Student: The target is a DUF6984 domain-containing protein from the Rhizobium/Agrobacterium group.

Target sequence: MTVIWRELTAAERQIIQRLVRHASHGNIPATWDSEHYRAAEIDAFGSIRLRPRDKADLAAGAAARPVASAYFDDKEKPDPYGPLVDIILFEAAGVLCELQICRSDGGAILREIEADGIFLITCYEQHG

Starting binder: MLRERIRELIEELASLPGFREYTRFSSKEELLEMVESFDEEEAEDLLKVVVNEIRVLRRMIEEERRRRQ

Here is the predicted structure of the unmutated complex.
């Protein structure tokens, strides 16, 4: 089965940039620069697998862990009791590997996710 | 009011099995501190999040219960 690797969309790039800026406290490592990556679509929700352009930068054998997460409200009219879209960025050994997107009820996402509309960005501790 | 409602929902969320395992929040105290420090707009966002987390966690609990049957 052939995986199709494409350029990130503007929306995807902006979402990743906001997440990595928060997770790095404004000091984004070169390996988290969104220009370094291409995308492969994983599912119908918009999740993408991330791969660095340079194969020498691929992580080997490391388990994926979350870097940062956020929410997005995809409803046209706000509803505090309705589902939200979960957005989680993953890395393995310092290399971004997946942007996971899923509406919490498993339903179809009703509108394009906008980086300016994501909220409650949570950063995950990198050491334990 | 809004903040009182959020606090009530945080108590409910934190009382559910799996709160620490299946939510991104480490403790009830973390959420309560957010309620105290957030402005009105941030609190409205927090309401959405807490309601969402309760729904997700209750669904996971019910799915786990069915799997054991």
């Amino acid at each position: 089965m052939t995986v199709i690797w494409r350029e990130l969309t503007a929306a995807e790039r902006q979402i990743i940039q906001r997440l990595v800026r928060h997770a790095s406290h404004g000091n984004i490592p070169a390996t988290w620069d969104s220009e370094h990556y291409r995308a492969a679509e994983i599912d119908a929700f918009g999740s993408i697998r991330l791969r660095p352009r340079d194969k020498a930068d691929l992580a080997a054998g490391a388990a994926a862990r979350p870097v940062a997460s956020a929410y997005f409200d995809d409803k046209e009219k706000p509803d505090p009791y309705g589902p939200l879209v979960d957005i989680i960025l993953f890395e393995a050994a310092g290399v971004l590997c997946e942007l996971q997107i899923c509406r919490s009820d498993g339903g179809a996402i009703l509108r394009e996710i906008e980086a300016d509309g994501i909220f409650l960005i949570t950063c995950y501790e990198q050491h334990g | 009011m809004l903040r009182e409602r959020i606090r009530e929902l945080i108590e409910e969320l934190a009382s559910l099995p799996g709160f620490r395992e299946y939510t991104r929040f480490s403790s009830k105290e973390e959420l309560l501190e957010m309620v105290e420090s957030f402005d009105e707009e941030e609190a409205e966002d927090l309401l959405k999040v807490v309601v969402n987390e309760i729904r997700v966690l209750r669904r996971m609990i019910e799915e786990e219960r069915r799997r054991r049957q």

Tutor: All structures and outcomes here are computed predictions, with no experiment behind them.

Student: The first round combines binder edits p.Arg5Met, p.Phe25Met, p.Asp45Ala and p.Val51Gln. Arg5 grazes target Tyr81, Phe25 grazes Tyr71, Asp45 rests on Phe119, and Val51 on Tyr81. What happens to binding?

Tutor: Predicted binding is badly impaired. No reliable pose emerges, and no single edit can be blamed. The start remains the parent sequence.

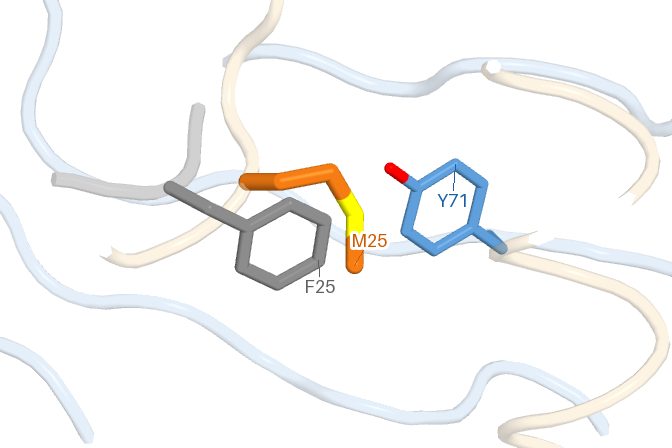
p.Phe25Met near target Tyr71, overlaid on the parent's pose, with old side chains gray, new ones orange and target residues blue. In every panel, a dashed line is a polar contact in that particular model; the description keeps to bonds found in a majority of the models.

Student: Is p.Asp45Asn, where helix 3 meets target Phe119, an upgrade?

Tutor: Yes, a predicted upgrade, and it joins the parent sequence. Asn45 keeps the contact. A neutral amide probably sits more comfortably against an aromatic ring than a negative charge does.

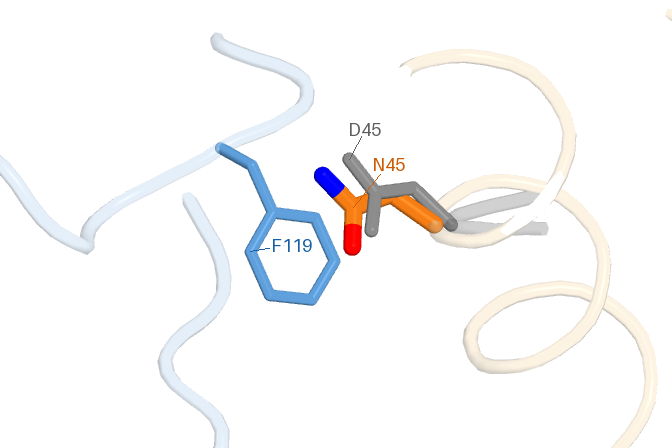
p.Asp45Asn beside target Phe119.

Student: Binder Lys48 forms a salt bridge with target Asp73 and lies against Pro80 and Leu84. How does p.Lys48Met affect affinity?

Tutor: Predicted affinity decreases, so the edit is dropped. Met48 keeps the packing but loses the bridge, which may matter in this background. Binder Phe25 also leaves target Leu120, while binder Arg24 gains packing on Ser69 and Tyr124.

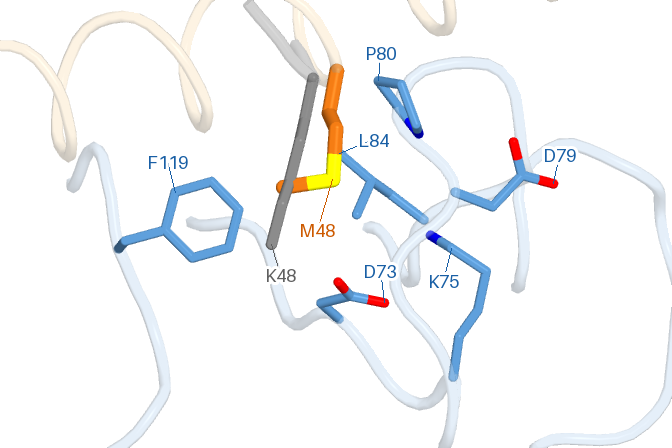
p.Lys48Met among target Asp73, Pro80, Leu84 and Phe119.

Student: Now p.Lys48Met comes with p.Arg24Pro. In a binder loop, Arg24 hydrogen-bonds to target Ser69 and Tyr71, leans on Tyr71 and pairs with Asp86. Is binding unchanged?

Tutor: No, predicted binding goes up, and both edits enter the parent sequence. Pro24 and binder Phe25 settle on target Thr122, with Pro24 also reaching Tyr124. Met48 adds target Phe119, and binder Asn52 gains a hydrogen bond to Asp86. Since Met48 alone does worse, proline makes the difference in this pairing, perhaps by stiffening the loop and freeing Asp86.

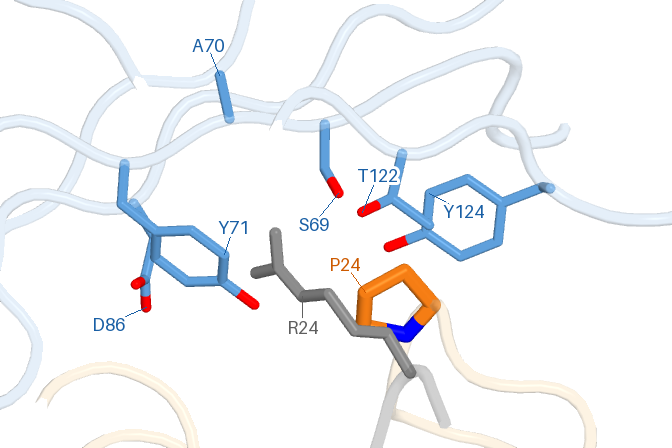
p.Arg24Pro with target Ser69, Tyr71, Asp86, Thr122 and Tyr124.

Student: Binder Met1 and Ser37 have no lasting target contact. Do p.Met1Ser and p.Ser37Thr compromise recognition?

Tutor: Yes, predicted recognition suffers severely, and neither is kept. The new residues also stay clear of the target, yet binder Phe25 loses Thr122 and Phe38 loses Leu120. The loops may shift, but the contacts don't explain why.

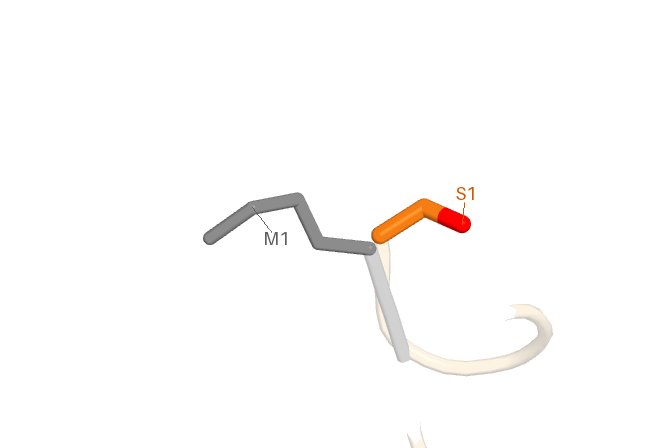
p.Met1Ser, with the old binder overlaid on the new pose and no target residue close enough to draw.

Student: Binder Asn52 sits on target Leu84 and hydrogen-bonds to its backbone, Asp86 and Ser104. What does p.Asn52Tyr do?

Tutor: It greatly impairs predicted binding, so Asn52 stays. Tyrosine spreads over target Tyr71, Pro83, Leu84 and Asp86 and still bonds to Leu84 and Ser104, but the hydrogen bond to Asp86 disappears. A compact amide seems to fit this polar spot better, despite the ring's wider reach.

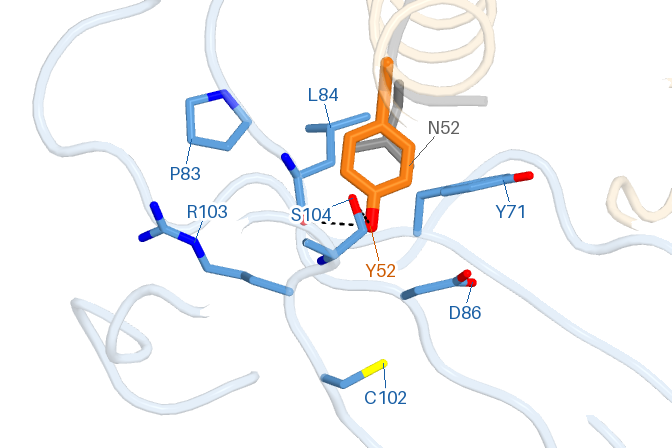
p.Asn52Tyr among target Tyr71, Pro83, Leu84, Asp86 and Ser104.

Student: Binder Val51 rests on target Tyr81, and Val56 just brushes Asp86 and Ser104. Are p.Val51Ser and p.Val56Tyr together an upgrade?

Tutor: No, a predicted downgrade, and both are discarded. Ser51 still meets Tyr81 and Tyr56 lies against Ser104, while binder Phe25 loses Thr122. Serine may cover the ring less well, though either edit could be responsible.

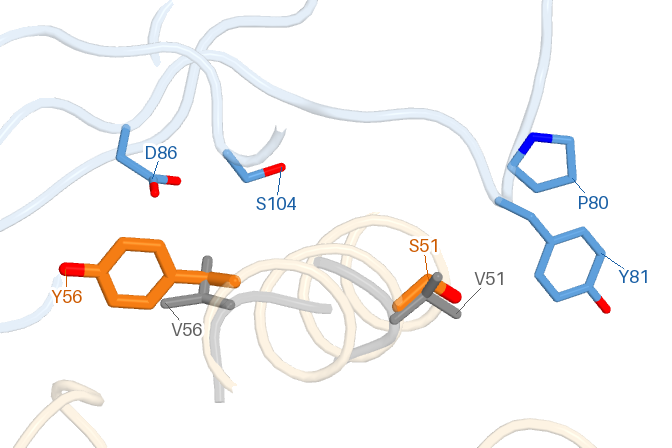
p.Val51Ser and p.Val56Tyr near target Pro80, Tyr81, Asp86 and Ser104.

Student: Binder Asn45 touches target Phe119. How does p.Asn45Tyr affect affinity?

Tutor: Modelled affinity decreases, so Asn45 remains. Tyrosine touches Phe119 but finds no new partner. Given the result with aspartate, this site appears to prefer something both modest in size and neutral.

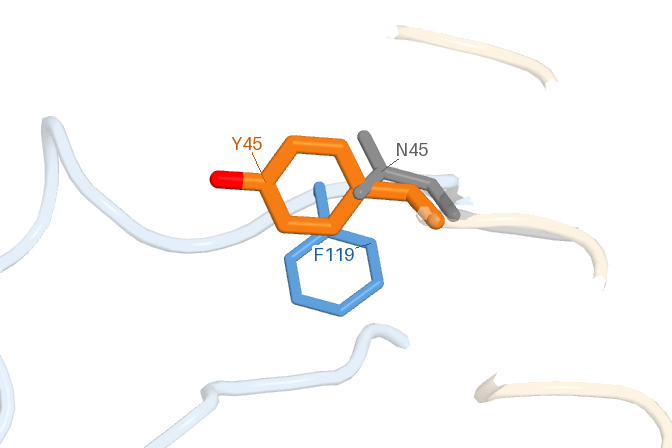
p.Asn45Tyr beside target Phe119.

Student: Binder Leu46 skims target Leu120, and Val56 skims Asp86 and Ser104. Do p.Leu46Asp and p.Val56Ala leave binding unchanged?

Tutor: No, predicted binding falls sharply, and the pair is dropped. There is no dependable pose. A charge beside greasy Leu120 could be costly, but its effect can't be separated from trimming Val56.

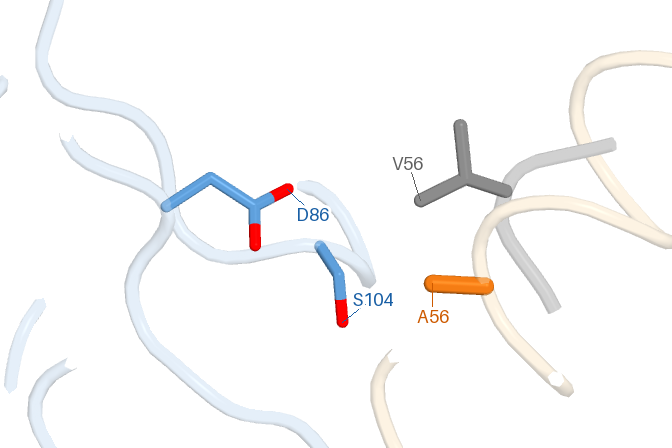
p.Val56Ala near target Asp86 and Ser104, overlaid on the parent's pose.

Student: Binder Val49 nestles against target Tyr71, Phe119 and Leu120. Does p.Val49Asn compromise recognition?

Tutor: Yes, predicted recognition is severely compromised, so valine stays. The binder has no convincing placement. An amide in this hydrophobic cluster probably gives up water without finding hydrogen-bond partners.

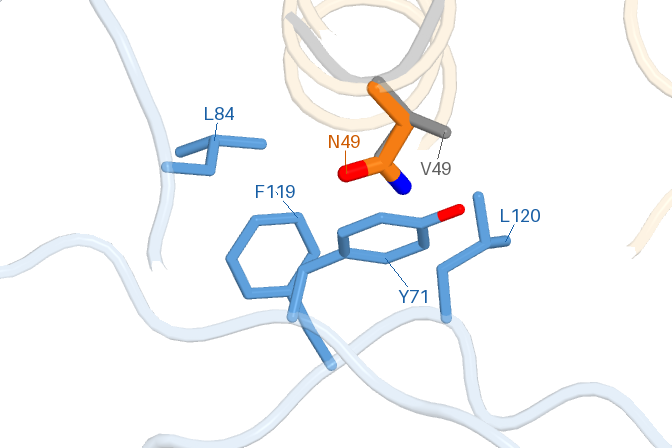
p.Val49Asn among target Tyr71, Leu84, Phe119 and Leu120, overlaid on the parent's pose.

Student: Binder Phe38, in a loop, lies on target Leu120. What does p.Phe38Ile do to binding?

Tutor: It impairs predicted binding and isn't kept. Ile38 holds no target contact, and binder Phe25 slips off Thr122. Isoleucine is hydrophobic too, but likely lacks the ring's reach.

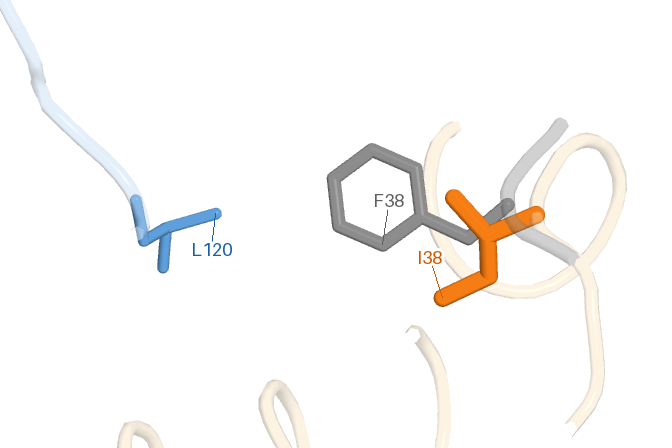
p.Phe38Ile near target Leu120.

Student: Binder Met48 touches target Pro80, Leu84 and Phe119. Is p.Met48Arg an upgrade?

Tutor: No, a predicted downgrade, so Met48 stays. Arginine restores the salt bridge with Asp73 and keeps Pro80, but abandons Leu84 and Phe119, and binder Leu47 loses Pro80. With Pro24 present, hydrophobic packing here seems worth more than the charge pair.

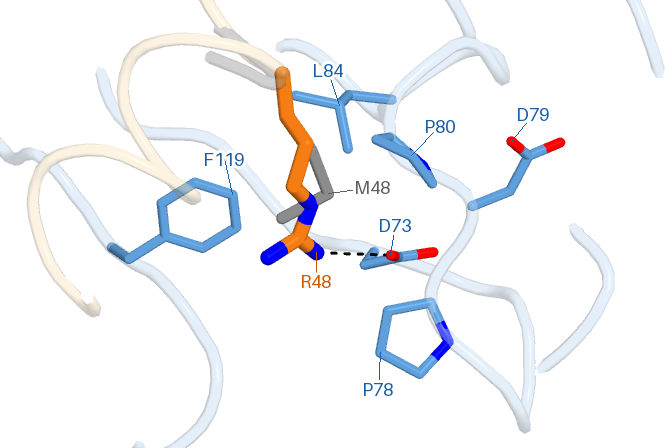
p.Met48Arg among target Asp73, Pro80, Leu84 and Phe119.

Student: Next come p.Arg5Glu, p.Glu29Gln, p.Arg55Asn and p.Arg59Gln. Arg5 grazes target Tyr81, Glu29 has no regular partner, and Arg55 and Arg59 hydrogen-bond to the backbones of target Tyr81 and Ser104, respectively. What is the effect on affinity?

Tutor: Predicted affinity increases, and all four join the parent sequence. Glu5 hydrogen-bonds to Tyr81, Gln29 stays away from the target, and Asn55 and Gln59 only brush their former partners. Target Leu120 now rests against binder Leu46 in place of Phe38. The new bond may help, but no edit earns individual credit.

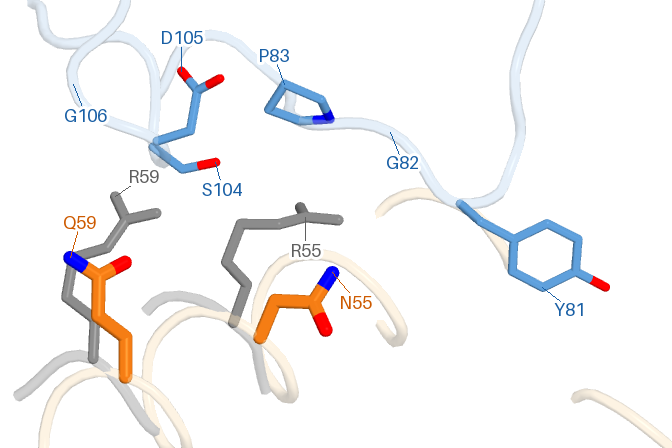
p.Arg55Asn and p.Arg59Gln near target Tyr81, Gly82, Pro83 and Ser104.

Student: Binder Leu46 lies on target Leu120. Glu53 leans on and hydrogen-bonds to target Tyr71, close to the like-charged Asp86. Do p.Leu46Trp and p.Glu53Met leave binding unchanged?

Tutor: No, predicted binding drops steeply, and neither is retained. No trustworthy pose appears. Methionine would remove the repulsion but also the hydrogen bond, and tryptophan may crowd Leu120. Either could be the cause.

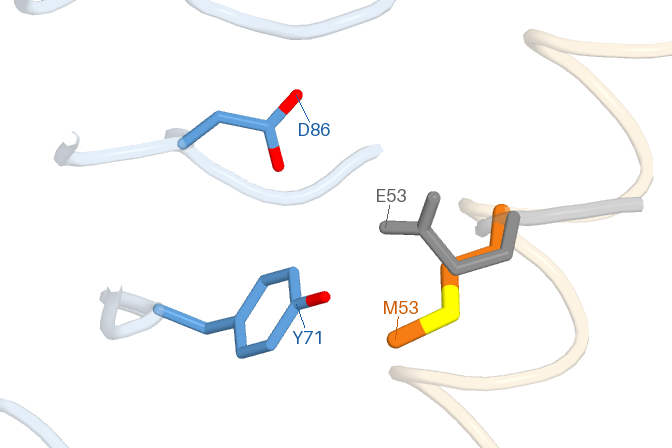
p.Glu53Met near target Tyr71 and Asp86, overlaid on the parent's pose.

Student: Consider p.Phe38His, p.Leu46Phe, p.Asn52Ser and p.Gln59Glu. Phe38 grazes target Leu120, Leu46 rests on it, Asn52 bonds to Leu84, Asp86 and Ser104, and Gln59 brushes Ser104. Is recognition compromised?

Tutor: Yes, heavily in the prediction, so the parent sequence stands. His38 and Glu59 hold no contact, while Phe46 keeps Leu120. Ser52 still touches Leu84 and bonds to Ser104, but loses the bonds to Asp86 and the Leu84 backbone. That may contribute, as may binder Phe25 leaving Leu120 and Met48 leaving Phe119.

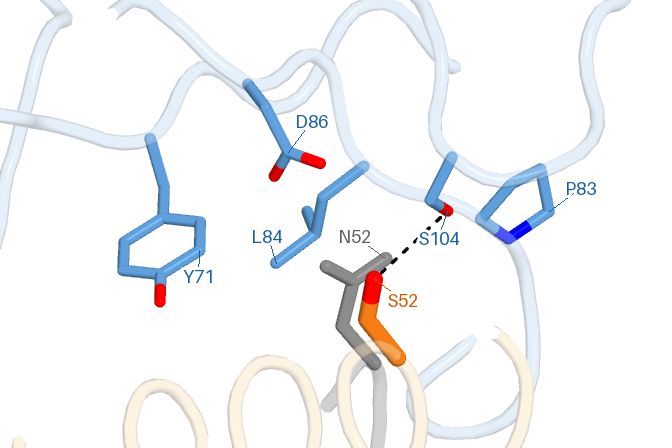
p.Asn52Ser near target Leu84, Asp86 and Ser104.

Student: Binder Glu30 and Glu63 have no persistent target contact. What do p.Glu30Met and p.Glu63Ala do?

Tutor: They leave predicted binding about the same and aren't carried forward. Met30 only skims target Thr122 and Ala63 remains out of contact, so both are probably peripheral.

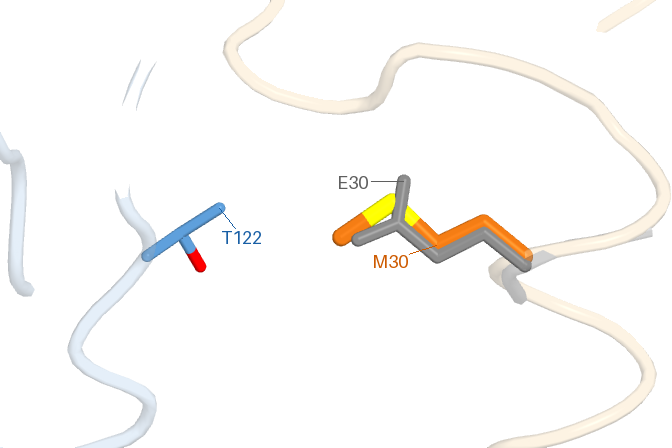
p.Glu30Met near target Thr122.

Student: Which design is best overall?

Tutor: The one carrying p.Arg5Glu, p.Arg24Pro, p.Glu29Gln, p.Asp45Asn, p.Lys48Met, p.Arg55Asn and p.Arg59Gln. It is predicted to bind far better than the start, with a confidently modelled interface.

Final binder: MLREEIRELIEELASLPGFREYTPFSSKQELLEMVESFDEEEAENLLMVVVNEINVLRQMIEEERRRRQ

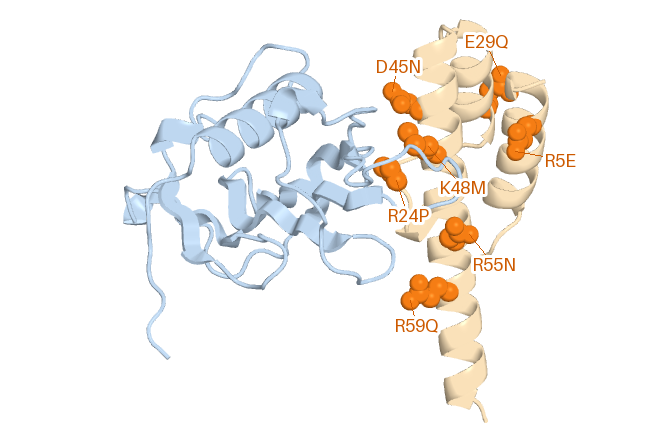
The final complex, with the target pale blue, the binder pale orange and side chains that differ from the start as orange spheres.

Student: What does this target want from a binder?

Tutor: The predictions favor a hydrophobic face on helix 3. Val49 meets target Tyr71, Phe119 and Leu120, while Met48, paired with Pro24, covers Pro80, Leu84 and Phe119. Leu46, Leu47 and Val51 extend that face over target Leu120, Pro80 and Tyr81, and the binder's Pro24–Phe25 loop covers Thr122, Tyr124 and Leu120.

They also favor compact, neutral amides: Asn45 beside target Phe119, and Asn52 bonding to Asp86, Ser104 and the Leu84 backbone. Binder Glu5 and Glu53 bond to target Tyr81 and Tyr71, though neither is tested alone.

They argue against a polar amide at binder position 49, tyrosine at 45 or 52, aspartate at 45, isoleucine at 38, and arginine at 48 alongside Pro24. Here, extra contacts or a salt bridge are no guarantee of better predicted binding.